# Mutations in a minibinder against a bacterial YCII-related domain-containing protein

The target was a bacterial YCII-related domain-containing protein.

Target sequence: MRIMGLLKADKHSEAGAPPSMEMMQRMGTFVEEITKAGVMLSTDGLTPTSKGKRVRLSDGKVTVTDGPFTESKELIASYALFQVKTMDEAVKWTTRFLEVLGEGECELRPLFEASDFSPEETKR

Starting binder sequence: SFREDQARSARRIRRFLEARDAESARREAEAFFRRLVRMGRTKGAVSREYLVLLRRLGRLEEALR

Folding the sequences together gives this model.
């Protein structure tokens, strides 16, 4: 199953002291292990919302809003796409990731699979 | 841009690692971390490819001790 991991933006996603070499090397070790396990399909960091835009279509009208979006509770600092057998596997890998960071919160959401869209075709 | 700066830094580190020059590779990585902060970026902006280079640097440093 594919699971999207979403790291929440927090005070550590703001500008601050440079990360230590030791922490970045621990992250490199973790990334190598999760990649060798075939679990990490895709990952990237996102820029602060000050560089972002929101586009909304409502009642046939488009509005575009510039960041920052500091009042939003759903801000995301990074994403990862996991290929795992169970949600519990994704939780274990995410726990290790957060231990390397020292703190944080990730939301884990399963993706829809092709079988989710064609139940009538599965009876063939 | 940040993406361009990271790519240039990665190329320098790769060359230093090929030459087994761990000291120059470490100096470049630490300089990149300072530029990361000055550009308003977090550690989450560091690419997978860059992290692999940092792990290779750690292995080289260990081998040279």
């Amino acid at each position: 199953m594919r699971i999207m991991g979403l790291l929440k933006a927090d005070k550590h996603s703001e500008a601050g002291a440079p990360p230590s070499m030791e922490m970045m090397q621990r992250m490199g070790t973790f990334v190598e292990e999760i990649t060798k396990a075939g679990v990490m399909l895709s990952t990237d960091g996102l820029t602060p919302t000050s560089k972002g835009k929101r586009v909304r279509l409502s009642d046939g009208k488009v509005t575009v809003t510039d960041g920052p979006f500091t009042e939003s509770k759903e801000l995301i600092a990074s994403y990862a796409l996991f290929q795992v057998k169970t949600m519990d596997e994704a939780v274990k890998w995410t726990t290790r990731f957060l231990e390397v960071l020292g703190e944080g919160e990730c939301e884990l959401r399963p993706l829809f699979e092709a079988s989710d869209f064609s139940p009538e075709e599965t009876k063939r | 841009s940040f993406r361009e700066d990271q790519a240039r830094s990665a190329r320098r580190i790769r060359r230093f690692l090929e030459a087994r020059d761990a000291e120059s590779a470490r100096r470049e990585a630490e300089a990149f971390f300072r530029r990361l902060v000055r550009m308003g970026r977090t550690k989450g902006a560091v690419s997978r490819e860059y992290l692999v280079l940092l792990r290779r640097l750690g292995r080289l440093e260990e081998a040279l001790r």

None of these binders was made or assayed; all structures and binding effects are predictions.

1. Together, V37->L and G40->Y pushed predicted binding sharply downward from the starting design, the first template. Binder V37, in helix 2, had rested against target G16 and P18, while G40, in the following loop, had no steady partner. The variant could not be placed reliably on the target. Added bulk may have crowded this corner, but neither mutation was tried alone.

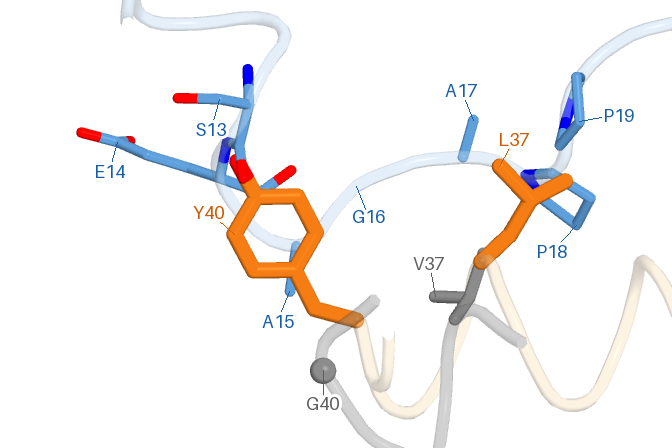
V37->L and G40->Y overlaid on the template's pose near target G16, P18 and P19, with old side chains gray, new ones orange and target residues blue. Dashes in these pictures mark polar contacts in a single prediction; the discussion ignores those that don't recur across predictions.

2. If F33->P were made, binding would probably be severely compromised. In the template, this helix 2 ring lay against a hydrophobic patch formed by target P19, M21 and M24. Proline removed both the ring and a backbone amide hydrogen, so lost packing and a distorted helix could each explain why no convincing complex emerged.

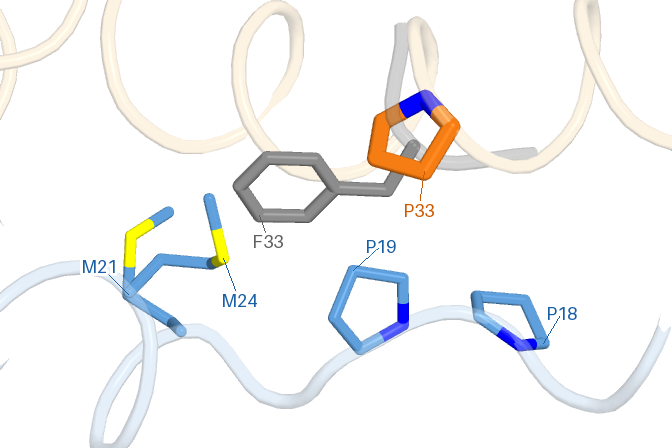
F33->P overlaid on the template's pose, beside target P19, M21 and M24.

3. With A29->E and R48->Y in place, the modelled binder engaged the target far worse than the template did. Binder A29, in helix 2, had only grazed target M21, and R48, in helix 3, had leaned on target V31. The new side chains had no dependable placement, leaving it unclear whether the charge or the ring was responsible.

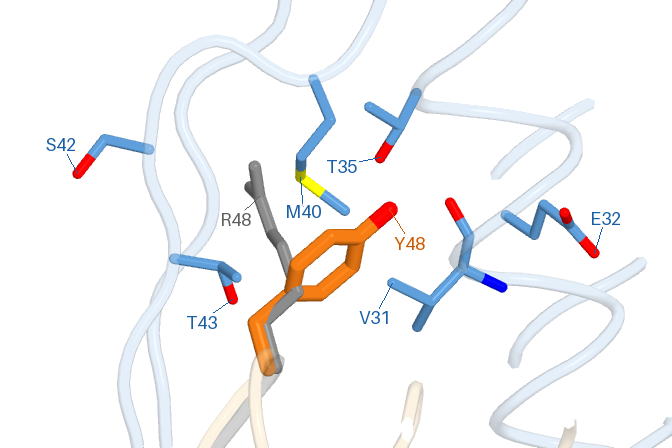
R48->Y overlaid on the template's pose, near target V31, T35 and T43.

4. The binder bearing R26->F and F33->V was predicted to hold the target far less well than the template. Both original helix 2 residues had touched target M21, with F33 also covering target P19 and M24. No clear binding mode remained. Valine is shorter than phenylalanine and less comfortable in a helix, a plausible cost, although the mutation at position 26 may have contributed.

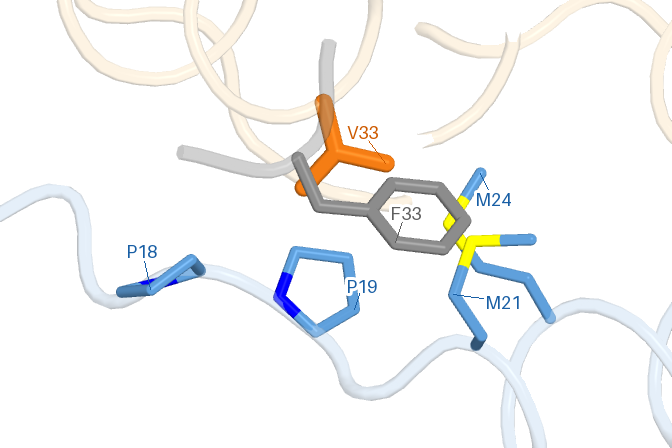
F33->V with target P18, P19, M21 and M24.

5. What R26->K and R48->H did to predicted binding was reduce it. The binder's arginines had packed against target M21 and V31, respectively, which suggests that they supplied contact surface apart from any charge. The variant's position on the target was too uncertain to show what either replacement did.

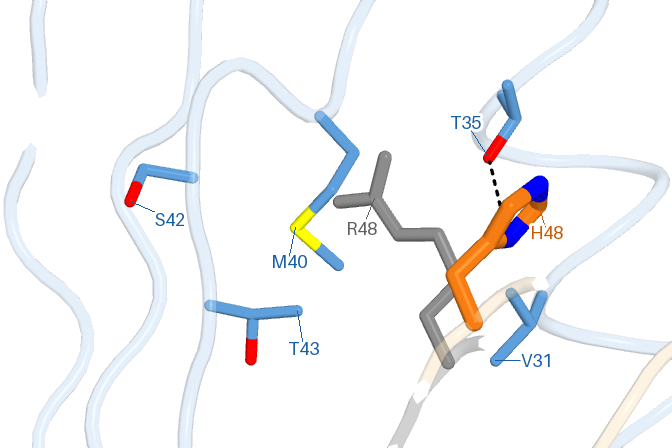
R48->H near target V31, T35 and T43.

6. The pair R41->E and G58->I drove computed binding steeply down. Binder R41, in the loop, had lain against target T47, and G58, in helix 3, had just brushed target Q25. A branched side chain may not have fitted where glycine had been, but without a trustworthy model of the complex that remained a guess.

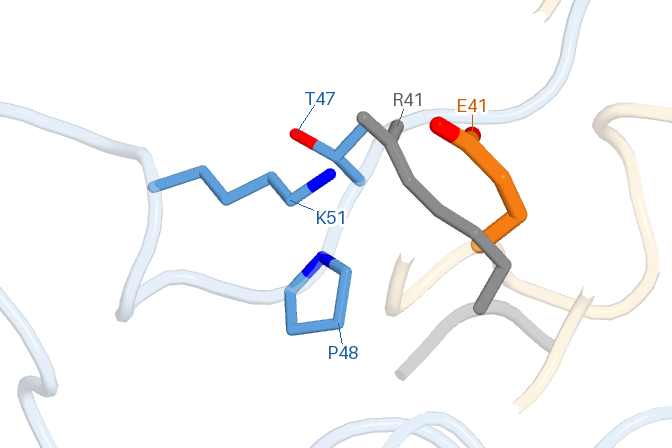
R41->E beside target T47, P48 and K51.

7. Were L54->Q introduced, binding would be expected to suffer badly. Binder L54, in helix 3, had made a backbone hydrogen bond with target Q25, and the variant had no well-defined docking position. That bond alone did not explain the loss, since glutamine has the same backbone; perhaps the site needed a nonpolar side chain. The starting design remained the template.

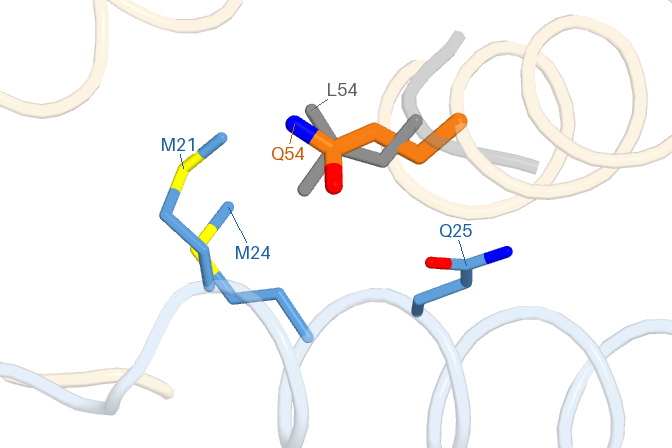
L54->Q with target M21, M24 and Q25.

8. With G44->F in place, predicted engagement was far better than the template's. The binder's loop glycine had made no lasting contact, whereas phenylalanine reached target strand residues L7, A77 and S78, along with F97 and L101. Seating a ring in this largely hydrophobic site was the likely source of the gain. Elsewhere, binder L54 picked up target M21 and binder R55 met target G28, while binder L36 left target P19. This variant became the template.

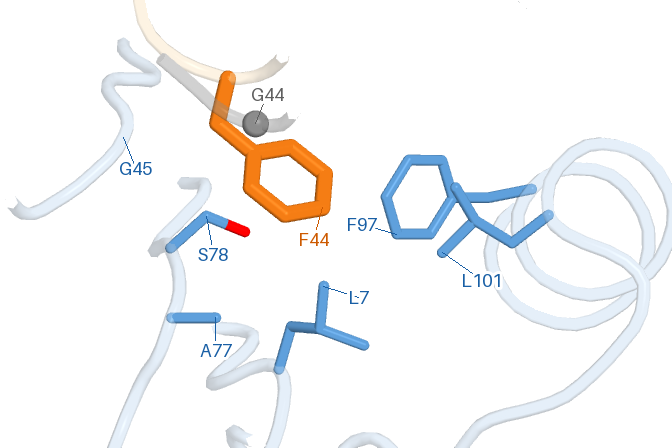
G44->F among target L7, A77, S78, F97 and L101.

9. The binder carrying L51->E and E61->G was computed to stick far worse than the template. In helix 3, L51 had sat against target G28, and E61 had made only glancing contact with target Q25. The variant gave no credible bound arrangement. The cost of burying a carboxylate against the target helix seemed the likeliest reason, though glycine could also have loosened the binder's own helix.

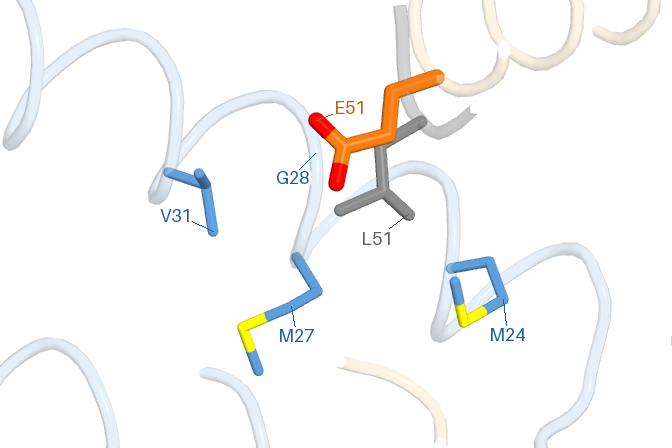
L51->E facing target M24, M27, G28 and V31.

10. The effect of F44->G and V46->P on predicted binding was a large reduction. The first took the binder's ring away from target L7, A77, S78, F97 and L101, and the second replaced a loop valine that had touched target M24. No reliable complex resulted. Given variant 8, losing the ring probably accounted for much of this, and proline may have added strain.

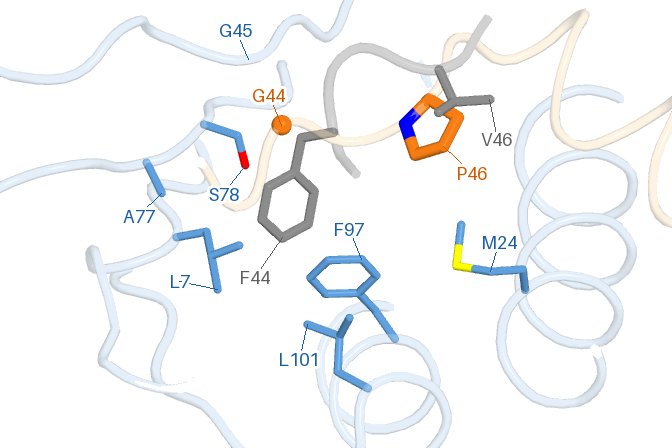
F44->G and V46->P with target L7, M24, A77 and L101.

11. Together, R41->E and R48->P moved predicted binding upward. Binder R41 had sat close to target K51, like charge against like, and glutamate turned that into a salt bridge. Proline at binder position 48 traded target V31 and T35 for T43, and binder L51 gained target M24. The charge reversal was an attractive explanation, but it was not isolated, and it had also been part of the unfavorable variant 6. Both mutations entered the template.

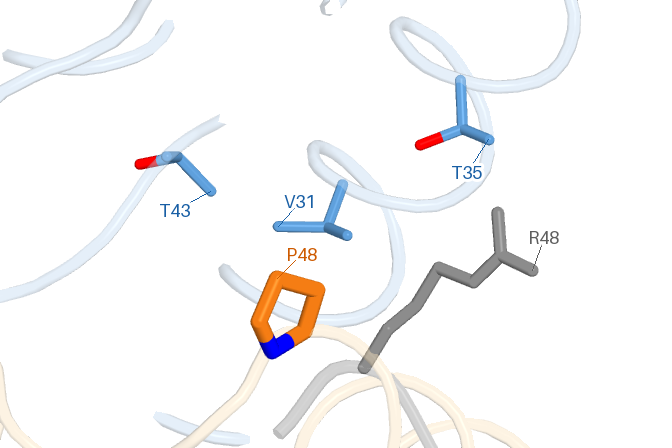
R48->P near target V31, T35 and T43.

12. If R14->E and R55->A were made, binding would probably improve. Binder position 14, in helix 1, had no steady target contact before or after. In helix 3, R55 had packed on target G28, T29 and E32, forming a salt bridge with the last; alanine kept only G28. Binder R59 took over that bridge, and binder V52 and L54 gained packing on target V31 and Q25, respectively, while binder V37 lost target G16. The smaller residue may have let the helices settle together. Both mutations were carried forward.

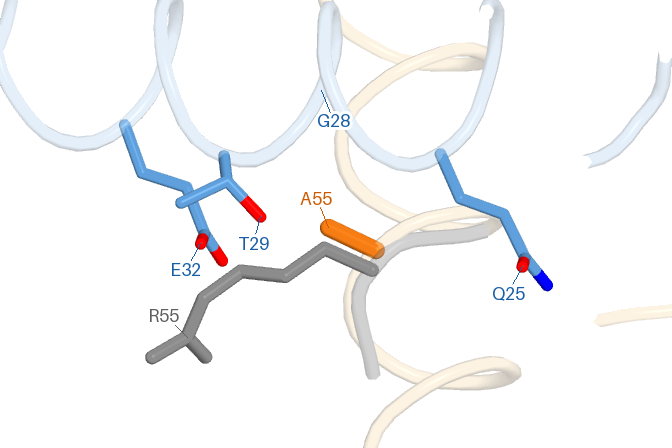
R55->A facing target Q25, G28, T29 and E32.

13. With L51->T and A55->H, the modelled binder engaged the target less well than the template. Threonine still touched target M24 and M27, and histidine added hydrogen bonds to target T29 and E32. Despite some new packing elsewhere, however, binder L54 and E61 lost their hydrogen bonds to target Q25. A larger residue opposite target G28 may have shifted helix 3, or threonine may have been a poor match for the methionines.

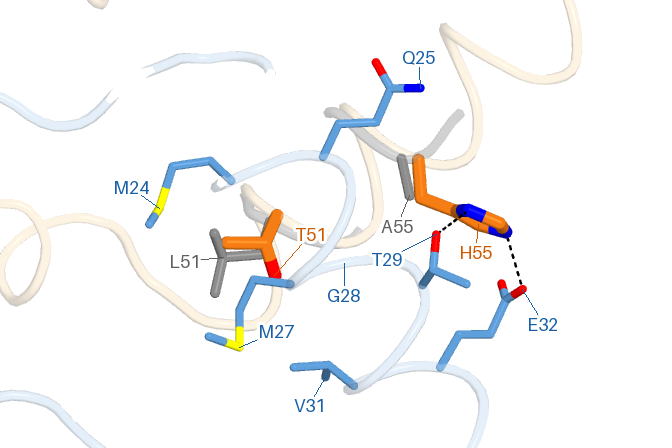
L51->T and A55->H with target M24, M27, G28, T29 and E32.

14. The binder bearing E30->I and V37->M was predicted to stick about as well as the template. Both mutations lay in helix 2. Isoleucine, like the glutamate before it, only skimmed target M21, while methionine kept target P18 and added A17. The extra contact brought no evident benefit, and neither mutation was kept.

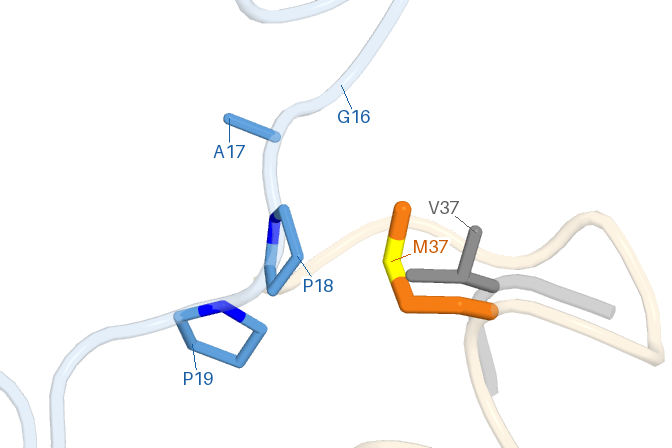
V37->M beside target G16, A17, P18 and P19.

15. What L51->Y and R59->H did to computed binding was weaken it. Tyrosine stayed on target M24 and M27, but histidine scarcely reached target E32, and the salt bridge was gone. Binder F33 also lost target P19, and binder K43 lost target M23 and M24. Either the missing charge pair or displacement by the bulkier tyrosine could have been responsible.

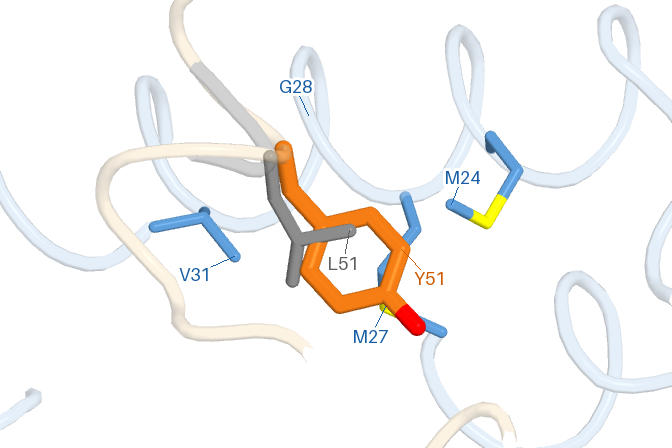
L51->Y facing target M24, M27, G28 and V31.

16. The combination of F44->V and A55->Q pushed predicted binding downward. The template's F44 had packed against target L7, A77 and L101 and shared a main-chain hydrogen bond with target G45. Valine merely touched G45 and A77, presumably too short to fill the site. Glutamine added target T29, but binder L54 stopped packing on target Q25 and binder E61 lost its hydrogen bond there, so both mutations were suspect.

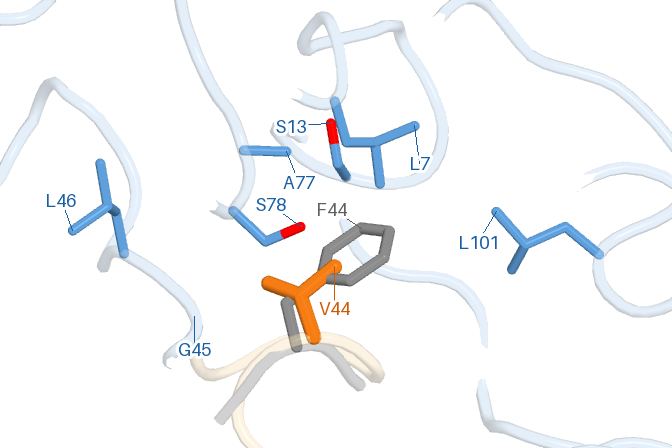
F44->V among target L7, G45, A77 and L101.

17. Were K43->H and L51->I introduced, binding would likely be compromised. The binder's long loop lysine had stretched across target P19, M23, M24 and L101, whereas histidine reached only P19 and M23. Isoleucine retained target M24 and M27 and added G28, but binder E61 lost its hydrogen bond to target Q25. Shorter reach at position 43 was a reasonable explanation, though not separable from the new branching at 51.

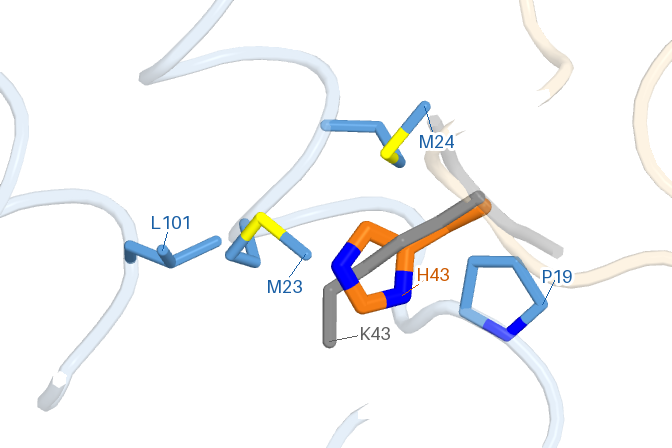
K43->H with target P19, M23, M24 and L101.

18. With F44->H in place, the target was engaged about as well as by the template, according to the prediction. Histidine kept target A77 but lacked the packing on target L7 and L101 and the hydrogen bond to target G45. The contacts did not explain this tolerance, although a flat ring may itself have suited the site. The template kept phenylalanine.

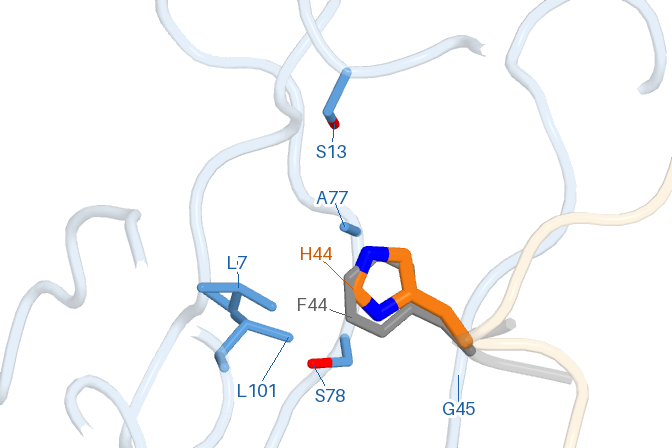
F44->H among target L7, G45, A77 and L101.

19. The binder carrying L54->T and R59->D was predicted to hold on far more weakly than the template. Threonine preserved the contacts with target M21 and Q25 and even added a hydrogen bond to the backbone of target M24. Aspartate, however, abolished the salt bridge with target E32, and binder K43 came away from target M23 and M24. An acid in place of E32's partner was probably costly, though losing leucine's nonpolar bulk may also have mattered.

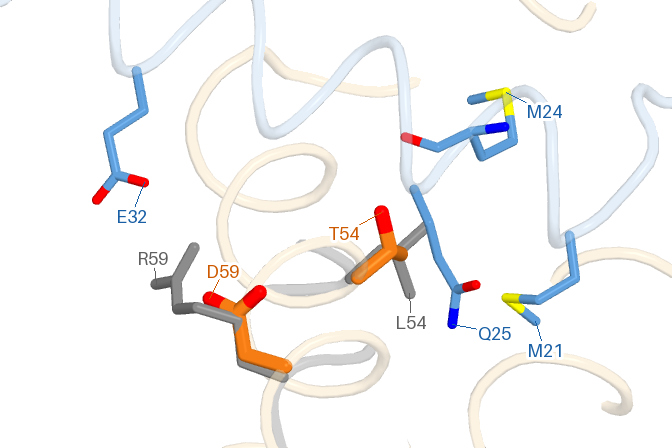
L54->T and R59->D with target M21, M24, Q25 and E32.

The best design overall was variant 12, which combined R14->E, R41->E, G44->F, R48->P and R55->A. Its interface was modelled with confidence, and it was predicted to bind far better than the starting design.

Final binder sequence: SFREDQARSARRIERFLEARDAESARREAEAFFRRLVRMGETKFAVSPEYLVLLARLGRLEEALR

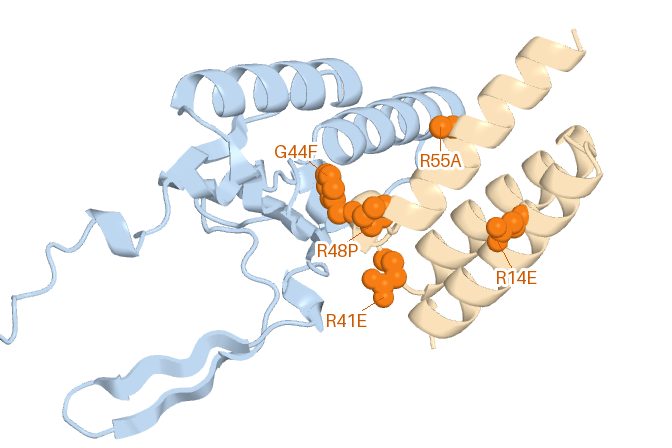
The whole final complex, with the target pale blue, the binder pale orange and side chains that differ from the start as orange spheres.

For this target, the predictions most clearly favored a ring at binder position 44, directed toward target L7, A77 and L101. Phenylalanine gave the only gain traceable to a single mutation, and histidine did about as well. In the same loop, they favored a long K43 across the target's methionines and an acidic E41 opposite target K51, although that evidence came from paired mutations.

On the binder's helices, the predictions favored hydrophobic F33, L51 and L54 against the surface formed by target M21, M24 and M27, with single mutations supporting F33 and L54. The best design also set a small A55 against target G28, a positive R59 beside target E32, and E61 within hydrogen-bonding reach of target Q25.

The changes to avoid were proline at binder position 33 and polar residues at 54 and, less certainly, replacing L51, enlarging A55 or removing the positive charge at 59. Extra hydrogen bonds did not improve predicted binding in variants that gave up established contacts elsewhere.